# Side-chain replacements in a nanobody against a Holdemania helix-turn-helix protein

The site posed a mixed chemical problem. Its helical face set arginines and a lysine beside a methionine and polar side chains, so a binder had to accommodate positive charge and nonpolar surface within one small patch. The target was a DNA-binding helix-turn-helix protein from Holdemania, possibly a single domain of it, and the binder was a nanobody (VHH). All structures and binding outcomes here were computed, and none was measured.

Target sequence: MSKEKKDHVDYCLLGQRVRRARMKLNLTQEVLAEKVGVSIPTISHIETGTNKVSLELFVSIANALNVTPDELIMDSVPKLTAFYMKDIREELKDCSPAEYKILTEMLASMKAALRRYPRNNEDE

Starting nanobody: EVKLVESGGGLVQPGGSLRLSCAASGSISSLNDVGWYRQTPGKQRDLVADISSDGETIYGDSVKGRFTISRDNTKNTVYLQMNSLKPEDTAVYYCYGFKVRSGDYWGQGTQVTVSS

Folding the sequences together gives this model.
């Protein structure tokens, strides 16, 4: 009896991202199925999220669609606060390695300071 | 169940414009992707335009720059503005929706004819 998968990989959102990446390349499901060596129904069921994609097939699909695995699974990476990191990533994308190290050390120092003084003065 | 109903098709001269509408019976926000395909006799349906729930758009190569897809969640409707129409745009245009776990939903189609 297979365990119901939730909160680990959202295969419905993964499937939607596979579908949209395929459409951006103007590929049919038939052509994608041929490229990765599976049946057309296999691609259809992956795109709707009704079948769980194996790791090997997932990698093959990412390669065939010329996308990174991150682009396909980003909705299922719960430790990422991707919304906040996206803003920070944009600020850091043009930094030199030296600038990056300084900024990350300053961020760590700010976080430490905030944790040293975790609440406002609310006594009175 | 989502049902899709197209309107706005018709006859137009080359260089003209048409605006297609697609009304959904359920909330279009429940659909992951909505859009338009078209089909000429003897050919497979071709992607015309698609818009995701996040607003990302995809256009077929032959219509890029001439057609614009948009959605109005308050009117529960998807629009296709077709400008600079050419005779090769003549086809049956189908409203389409995609919902994870359910698959594809299709309208009945509306004829667009571009000829003098």
């Amino acid at each position: 009896m297979s365990k119901e998968k939730k909160d680990h990989v959202d295969y419905c959102l993964l499937g939607q991202r596979v579908r949209r990446a395929r459409m951006k390349l103007n590929l049919t499901q038939e052509v994608l199925a041929e490229k990765v060596g599976v049946s057309i129904p296999t691609i259809s069921h992956i795109e709707t999220g009704t079948n769980k994609v194996s790791l090997e097939l997932f990698v093959s699909i990412a390669n065939a669609l010329n996308v990174t695995p991150d682009e396909l699974i980003m909705d299922s990476v719960p430790k990422l606060t991707a919304f906040y990191m996206k803003d920070i990533r944009e600020e850091l994308k043009d930094c030199s390695p030296a600038e990056y190290k300084i900024l990350t050390e300053m961020l760590a120092s700010m976080k430490a300071a905030l944790r040293r003084y975790p609440r406002n003065n609310e006594d009175e | 169940e989502v049902k899709l109903v197209e309107s706005g098709g018709g006859l137009v001269q080359p260089g003209g414009s048409l605006r297609l509408s697609c009304a959904a019976s359920g909330s279009i926000s429940s659909l992951n992707d909505v859009g338009w395909y078209r089909q000429t006799p003897g050919k497979q349906r071709d992607l015309v335009a698609d818009i995701s729930s996040d607003g990302e758009t995809i256009y077929g190569d032959s219509v890029k720059g001439r057609f614009t897809i948009s959605r109005d969640n308050t009117k529960n409707t998807v629009y296709l503005q077709m400008n600079s129409l050419k005779p090769e745009d003549t086809a049956v245009y189908y409203c389409y929706g995609f919902k994870v776990r359910s698959g594809d939903y299709w309208g009945q189609g509306t004829q667009v004819t571009v000829s003098s």

Numbering ran sequentially along each chain, without an antibody scheme. In the starting model, the nanobody's Asp33, Asp50 and Glu56 paired with target Arg20, with Glu56 also reaching Lys24. Its Leu47 and Ile58 covered target Met23, while Phe98 and Arg101 in the CDR3 loop met the target around Thr48. Each trial altered the current lead, the best design up to that point, and was compared with it.

## Trial 1: p.Phe98Trp

The p.Phe98Trp variant outperformed the starting design in predicted binding and became the current lead. In CDR3, Phe98 had rested against target Gln16, Arg19 and Thr48. Tryptophan kept these contacts and reached Glu47 too, suggesting that the larger ring covered the patch more fully. Elsewhere, binder Gln44 gained a hydrogen bond to target Glu30, and binder Asp104 lost its salt bridge to Arg19.

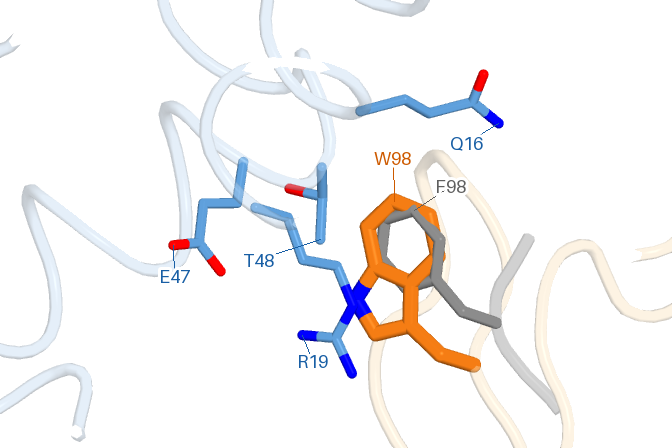
Close-up of p.Phe98Trp, old side chain in gray and new in orange, with target Gln16, Arg19, Glu47 and Thr48 in blue. Here and below, any dashes link polar atoms that lie close in one sampled model; only those that persist from model to model count as bonds in the text.

## Trial 2: p.Asn32Phe

Taken alone, p.Asn32Phe was predicted to bind less tightly than the current lead and was dropped. Asn32 in CDR1 had only grazed target Gln16. Phenylalanine pressed against it, but binder Val100 lost its own contact there, so the ring may have crowded a neighbor. Binder Asp104 regained its salt bridge to Arg19, evidently without compensating.

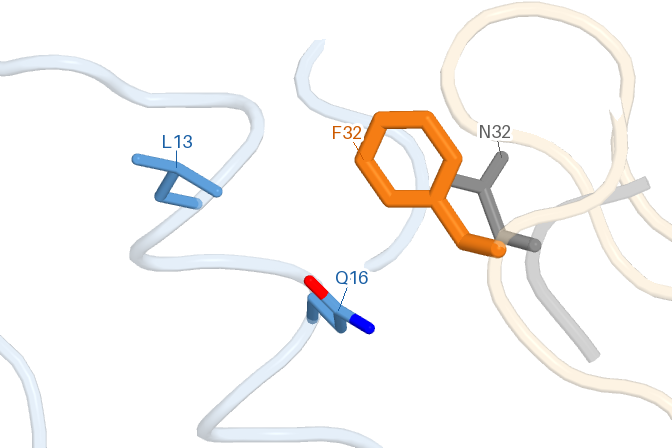
Close-up of p.Asn32Phe with target Leu13 and Gln16.

## Trial 3: p.Ile58Leu

Per the model, p.Ile58Leu probably lowered affinity, and isoleucine stayed. Both isomers at this CDR2 position lay against target Arg20, Met23 and Lys24, so the contacts did not explain the loss. Isoleucine's branching near the backbone may have suited the local shape better.

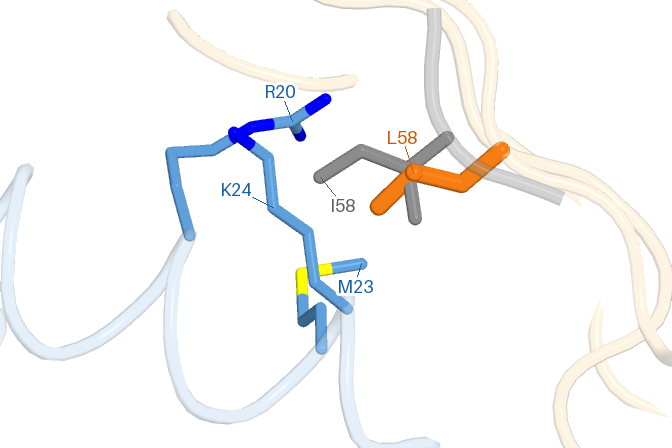
Close-up of p.Ile58Leu with target Arg20, Met23 and Lys24.

## Trial 4: p.Glu56Asp

For p.Glu56Asp, predicted binding persisted essentially unchanged, and the current lead stood. The shorter acid in CDR2 retained the salt bridges to target Arg20 and Lys24 and the backbone hydrogen bond to Arg20. These long, flexible partners could presumably adjust to either length.

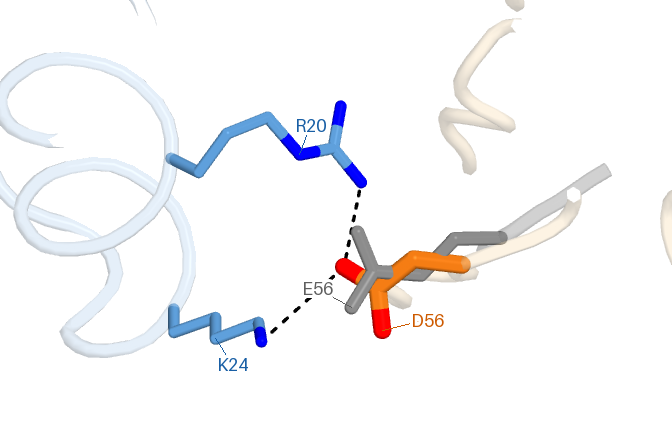
Close-up of p.Glu56Asp with target Arg20 and Lys24.

## Trial 5: p.Ile28Leu, p.Glu56Asp and p.Asp104Gln

For p.Ile28Leu, p.Glu56Asp and p.Asp104Gln together, the computed call was worse, and the set was discarded. The model could not place the variant reliably. Beforehand, Ile28 in CDR1 had made no lasting target contact, and Asp104 in CDR3 had only brushed target Arg19. Since Asp56 alone had been tolerated, suspicion fell on the other replacements or on the combination.

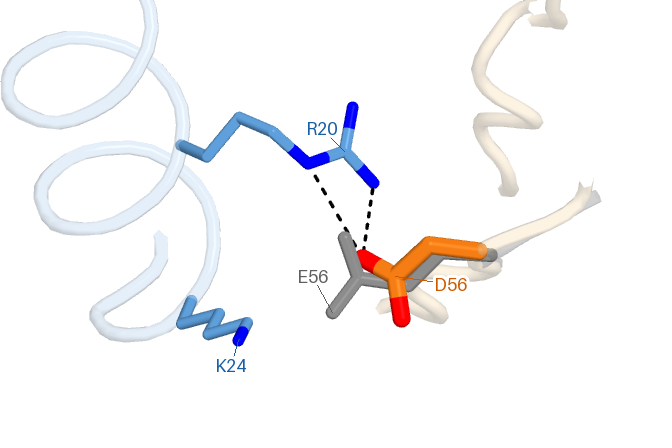
Close-up of p.Glu56Asp, one of this trial's replacements, with target Arg20 and Lys24.

## Trial 6: p.Glu56Ser and p.Trp98Phe

Under p.Glu56Ser and p.Trp98Phe, predicted binding was far worse, and neither was kept. No dependable binding geometry emerged. Serine removed the charge that had paired with target Arg20 and Lys24, while phenylalanine undid the earlier gain. The starting design had docked with Phe98, so the missing acid plausibly added to the damage.

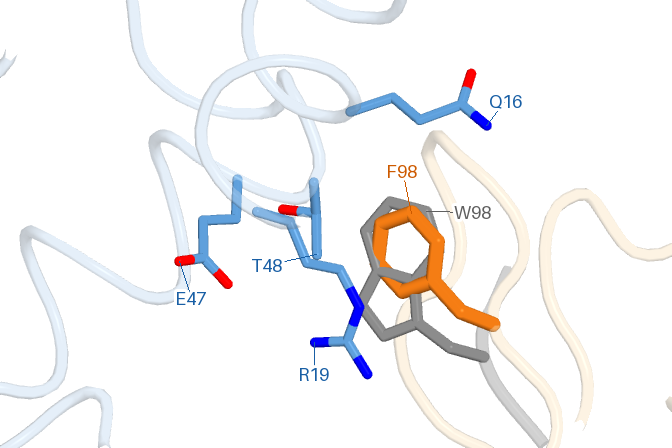
Close-up of p.Trp98Phe with target Gln16, Arg19, Glu47 and Thr48.

## Trial 7: p.Trp98Gln and p.Lys99Leu

The variant with p.Trp98Gln and p.Lys99Leu fell far short of the current lead in predicted binding and was rejected. Its placement was uncertain. Glutamine lacked the broad ring that had spanned target Gln16, Arg19, Glu47 and Thr48, whereas binder Lys99 had scarcely met Thr48. Losing the ring was the likelier cause, although it was not isolated.

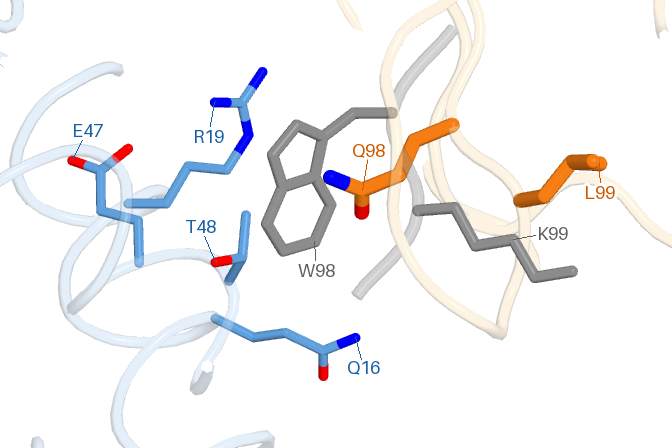
Close-up of p.Trp98Gln and p.Lys99Leu, superimposed on the earlier design's pose, with target Gln16, Arg19, Glu47 and Thr48.

## Trial 8: p.Asn32Asp

On its own, p.Asn32Asp was expected to bind about as tightly as the current lead, which was retained. Aspartate, like asparagine, only skimmed target Gln16. The similar size apparently caused no crowding, and the added charge found no partner.

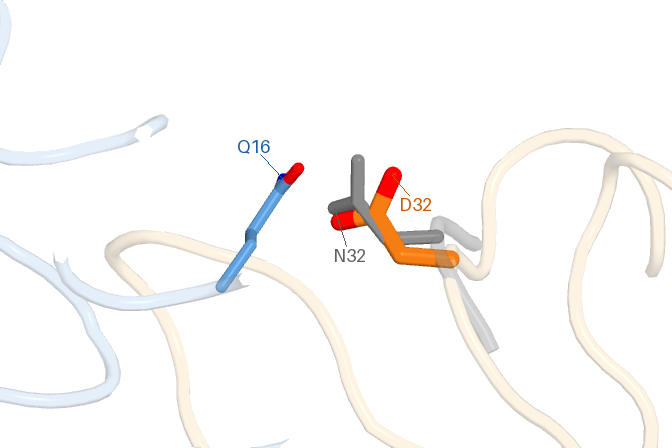
Close-up of p.Asn32Asp with target Gln16.

## Trial 9: p.Tyr96Asp and p.Val100Thr

According to the model, p.Tyr96Asp with p.Val100Thr raised affinity greatly, and this variant became the current lead. At CDR3 position 96, tyrosine's hydrogen bond to target Arg19 gave way to a salt bridge from aspartate. Thr100 kept valine's contacts with target Cys12 and Gln16 while bringing a hydroxyl to a partly polar surface. Either replacement, or both, could have produced the gain.

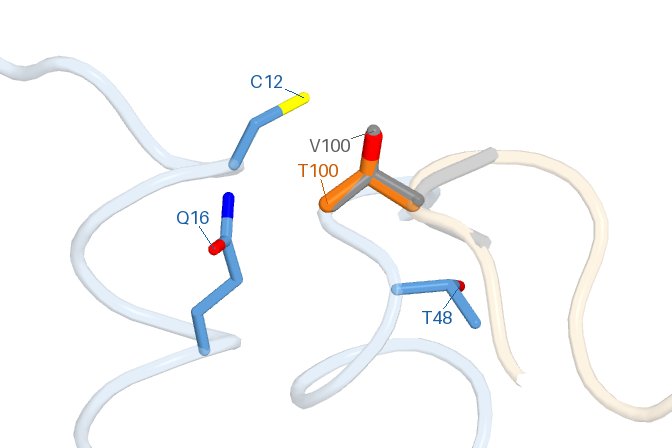
Close-up of p.Val100Thr with target Cys12, Gln16 and Thr48.

## Trial 10: p.Thr57Arg, p.Trp98His and p.Arg101Leu

With p.Thr57Arg, p.Trp98His and p.Arg101Leu, predicted binding deteriorated sharply, and none was adopted. His98 touched only Arg19 of the target patch that tryptophan had covered. Arg57 in CDR2 lost threonine's marginal contact with target Arg20. Leu101 preserved the contact with target Cys12 and the backbone hydrogen bond to Thr48, and added Thr50.

Binder Asp33 gained a hydrogen bond to Gln16 but stopped lying against Arg20, and binder Thr100 left Gln16. The smaller ring at 98 was a plausible but unproven culprit.

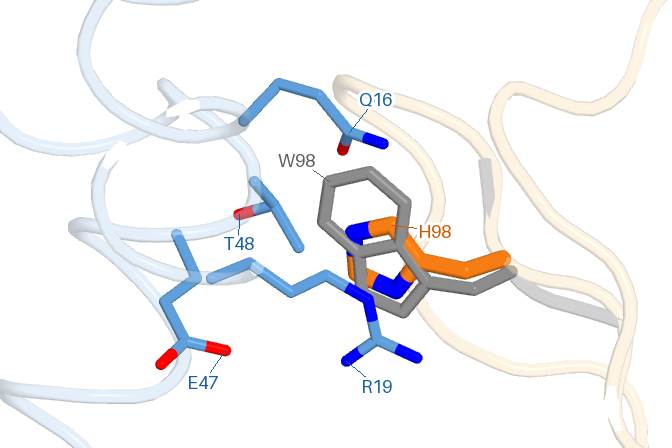
Close-up of p.Trp98His with target Gln16, Arg19, Glu47 and Thr48.

## Trial 11: p.Ile51Asn, p.Ile58Phe and p.Gly103Asn

The computed verdict on p.Ile51Asn, p.Ile58Phe and p.Gly103Asn was far worse, so the current lead remained. The model settled on no trustworthy complex. Ile51 in CDR2 and Gly103 in CDR3 had been peripheral to target Arg20 and Thr48, respectively, but might have supported loop shape. Phenylalanine may also have fitted poorly where Ile58 had met target Arg20, Met23 and Lys24.

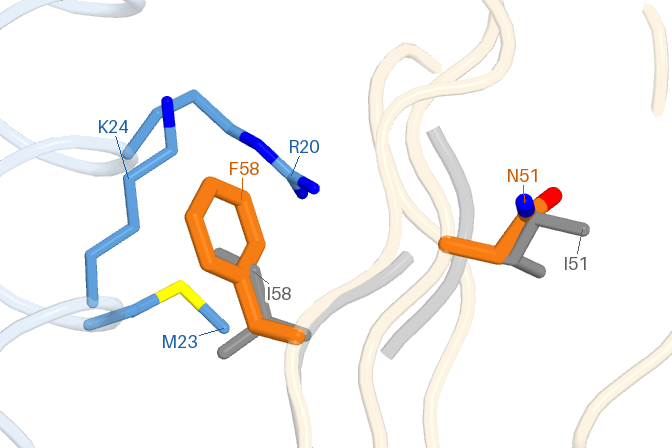
Close-up of p.Ile58Phe and p.Ile51Asn, superimposed on the earlier design's pose, with target Arg20, Met23 and Lys24.

## Trial 12: p.Asp33Leu, p.Ile58Lys and p.Trp98Leu

Under p.Asp33Leu, p.Ile58Lys and p.Trp98Leu, modelled binding was much poorer, and the variant was set aside. It could not be docked with confidence. The replacements removed a CDR1 acid paired with target Arg19 and Arg20, put positive charge where isoleucine had met Arg20 and Lys24, and took away the large ring at 98. Any of these could have hurt.

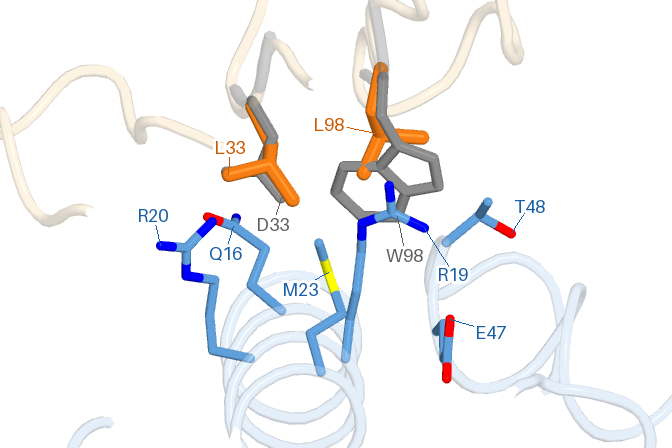
Close-up of p.Trp98Leu and p.Asp33Leu with target Gln16, Arg19, Arg20, Met23, Glu47 and Thr48.

## Trial 13: p.Ser52Trp, p.Glu56Asp and p.Ser102Asp

The variant carrying p.Ser52Trp, p.Glu56Asp and p.Ser102Asp surpassed the current lead in predicted binding and replaced it. Ser52 in CDR2 had hardly reached target Arg20, whereas tryptophan lay across Gln16, Arg19 and Arg20. Aromatic faces often pair well with arginine, making this an attractive explanation. Asp56 kept the salt bridges to target Arg20 and Lys24 but lost the backbone hydrogen bond. Position 102 in CDR3 went from no stable contact to a faint one with target Thr48.

Target Arg20 also changed partners, gaining a salt bridge from binder Asp54 and losing those from Asp33 and Asp50. Binder Thr100 gained a hydrogen bond to the backbone of target Thr48.

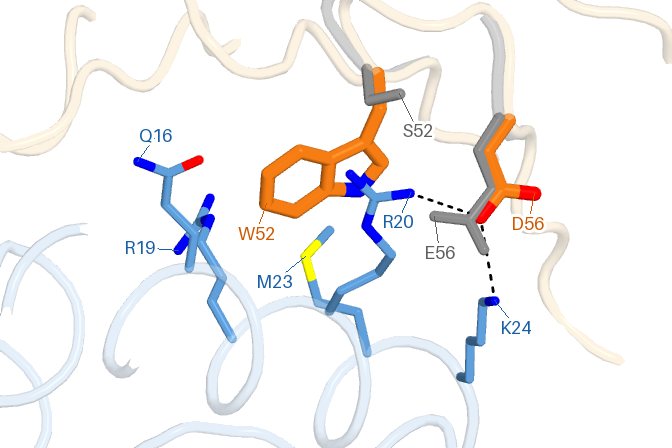
Close-up of p.Glu56Asp and p.Ser52Trp with target Gln16, Arg19, Arg20, Met23 and Lys24.

## Trial 14: p.Arg101Lys

By itself, p.Arg101Lys was predicted to bind about as tightly as the current lead, and arginine stayed. Lysine kept the contact with target Cys12 and the backbone-to-backbone hydrogen bond with Thr48, which needed no particular side chain. It added a hydrogen bond to the backbone of target Gly49, perhaps offset by binder Thr100 leaving Gln16.

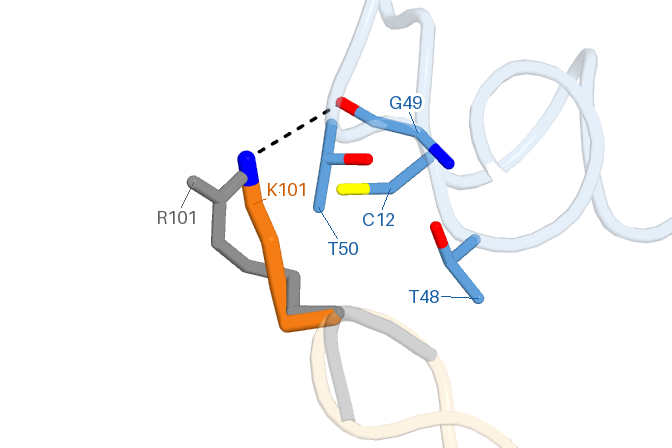
Close-up of p.Arg101Lys with target Cys12, Thr48, Gly49 and Thr50.

## Trial 15: p.Asn32Gln and p.Gly103Pro

Per the model, p.Asn32Gln with p.Gly103Pro cut affinity severely, and both were dropped. Asn32 had by then formed a hydrogen bond to target Gln16, which the longer glutamine lost. Pro103 gave up glycine's light touch on target Thr48. Binder Trp52 left Gln16, and binder Thr100 lost its hydrogen bond to Thr48 while gaining contact with Cys12. Added length at 32 or a stiffened CDR3 backbone could have been responsible.

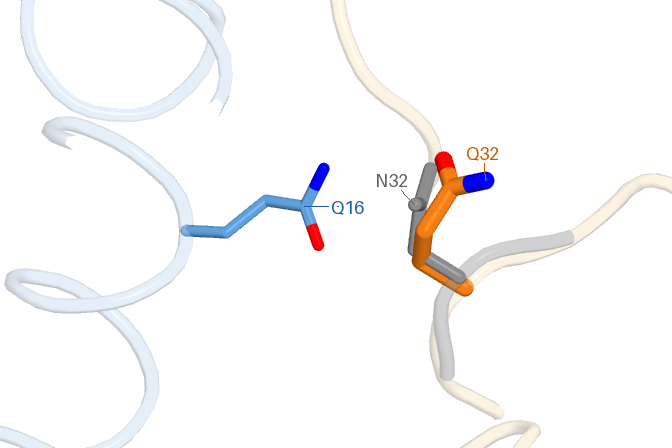
Close-up of p.Asn32Gln with target Gln16.

## Trial 16: p.Asp54Leu, p.Thr100Asp and p.Arg101Ala

With p.Asp54Leu, p.Thr100Asp and p.Arg101Ala, predicted binding deteriorated greatly, and the set was rejected. The nanobody adopted a different pose. Position 54, formerly paired with target Arg20, now met Asp70, Glu71 and Met74. Asp100 exchanged threonine's contacts for target Leu13 and a salt bridge to Arg17, but sat near the like-charged Asp75. Ala101 only grazed target Gln16, with the Cys12 and Thr48 contacts gone. Disturbing both loops at once probably undermined the original fit.

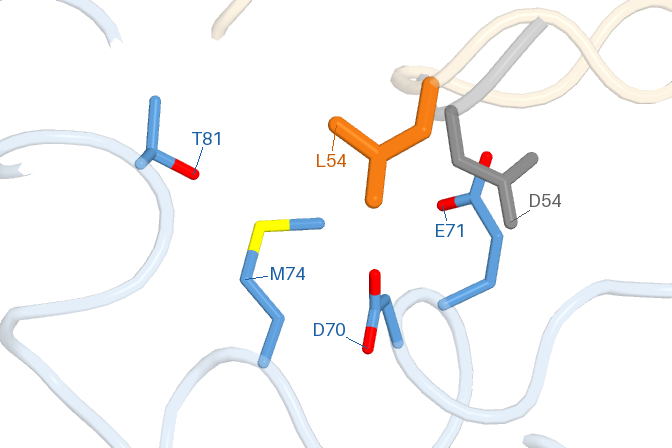
Close-up of p.Asp54Leu, with the old binder superimposed on the new pose, showing target Asp70, Glu71, Met74 and Thr81.

## Trial 17: p.Asp102Ser

For p.Asp102Ser, the computed call was no real difference, and aspartate stayed. Both side chains made only slight contact with target Thr48. Because this reversal was neutral, as Asp56 alone had been earlier, Trp52 was the likeliest source of the gain in trial 13.

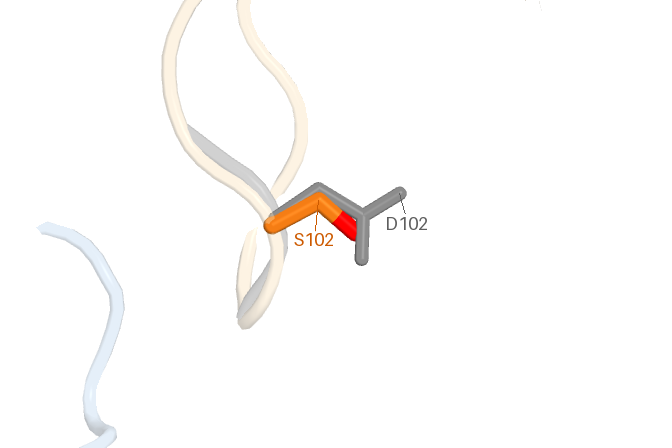
Close-up of p.Asp102Ser, with no target residue near enough to be drawn.

## Trial 18: p.Asp33Arg

Under p.Asp33Arg, predicted binding was far worse, and aspartate was retained. The variant had no credible placement. Asp33 had formed a salt bridge with target Arg19, and arginine replaced it with a bulkier group of the same charge as that partner. Repulsion and crowding were both plausible.

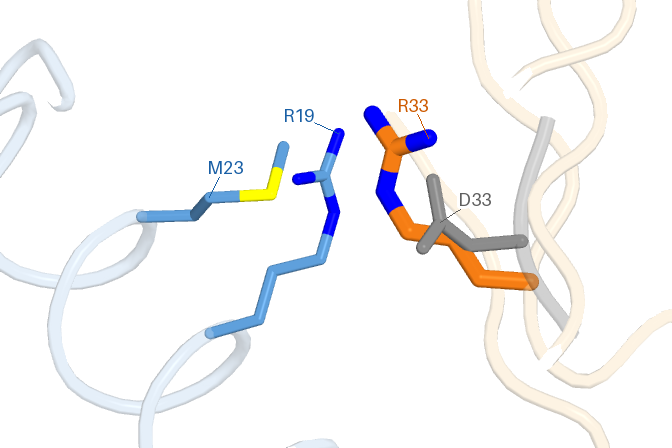
Close-up of p.Asp33Arg with target Arg19 and Met23.

## Trial 19: p.Asp96Leu

The p.Asp96Leu variant paralleled the current lead in predicted binding and was not adopted. Leucine barely reached target Arg19, and the salt bridges from binder positions 96 and 104 both disappeared. Those pairings were therefore apparently dispensable in this background. The gain in trial 9 may have owed more to Thr100, or to removing tyrosine, than to the new charge.

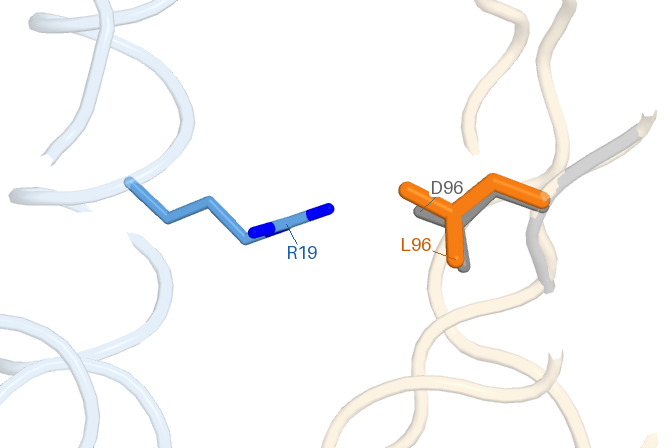
Close-up of p.Asp96Leu with target Arg19.

## The final design

The best design overall came from trial 13 and carried p.Ser52Trp, p.Glu56Asp, p.Tyr96Asp, p.Phe98Trp, p.Val100Thr and p.Ser102Asp. Its predicted binding was far better than the starting design's, and its interface was modelled with confidence.

Final nanobody: EVKLVESGGGLVQPGGSLRLSCAASGSISSLNDVGWYRQTPGKQRDLVADIWSDGDTIYGDSVKGRFTISRDNTKNTVYLQMNSLKPEDTAVYYCDGWKTRDGDYWGQGTQVTVSS

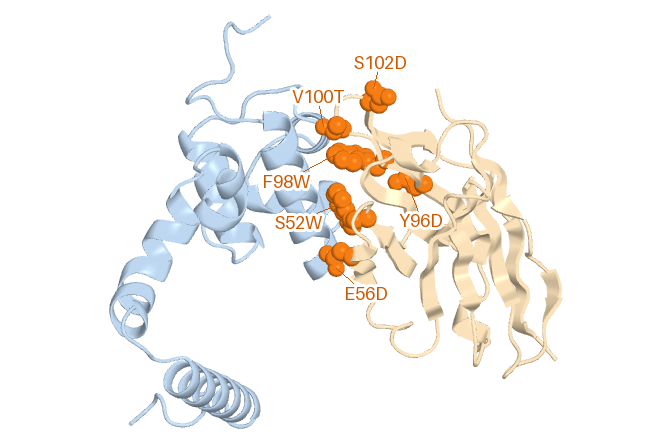
The whole final complex, with the target in pale blue, the binder in pale orange and the side chains that differ from the start as orange spheres.

## What the predictions favored

The predictions favored broad aromatic cover of the target's helical face. Binder Trp98 spanned Gln16, Arg19, Glu47 and Thr48, and every variant with a smaller residue there fared worse. Binder Trp52, on less direct evidence, supplied useful cover of Gln16, Arg19 and Arg20.

Acids belonged around those rings: binder Asp33 facing target Arg19, Asp54 facing Arg20, and aspartate or glutamate at 56 facing Arg20 and Lys24. Beside target Met23, isoleucine was preferred at binder position 58. A small polar residue suited position 32, while Thr100 and the backbone of arginine or lysine at 101 held CDR3 against target Thr48. Positions 96 and 102 tolerated the loss of their charge.

The predictions disfavored positive charge at binder position 33, bulk at 32, leucine at 58 and a smaller side chain at 98. Removing the acid at 54 or 56, or replacing Gly103, also looked risky, although those changes were tested only in combination.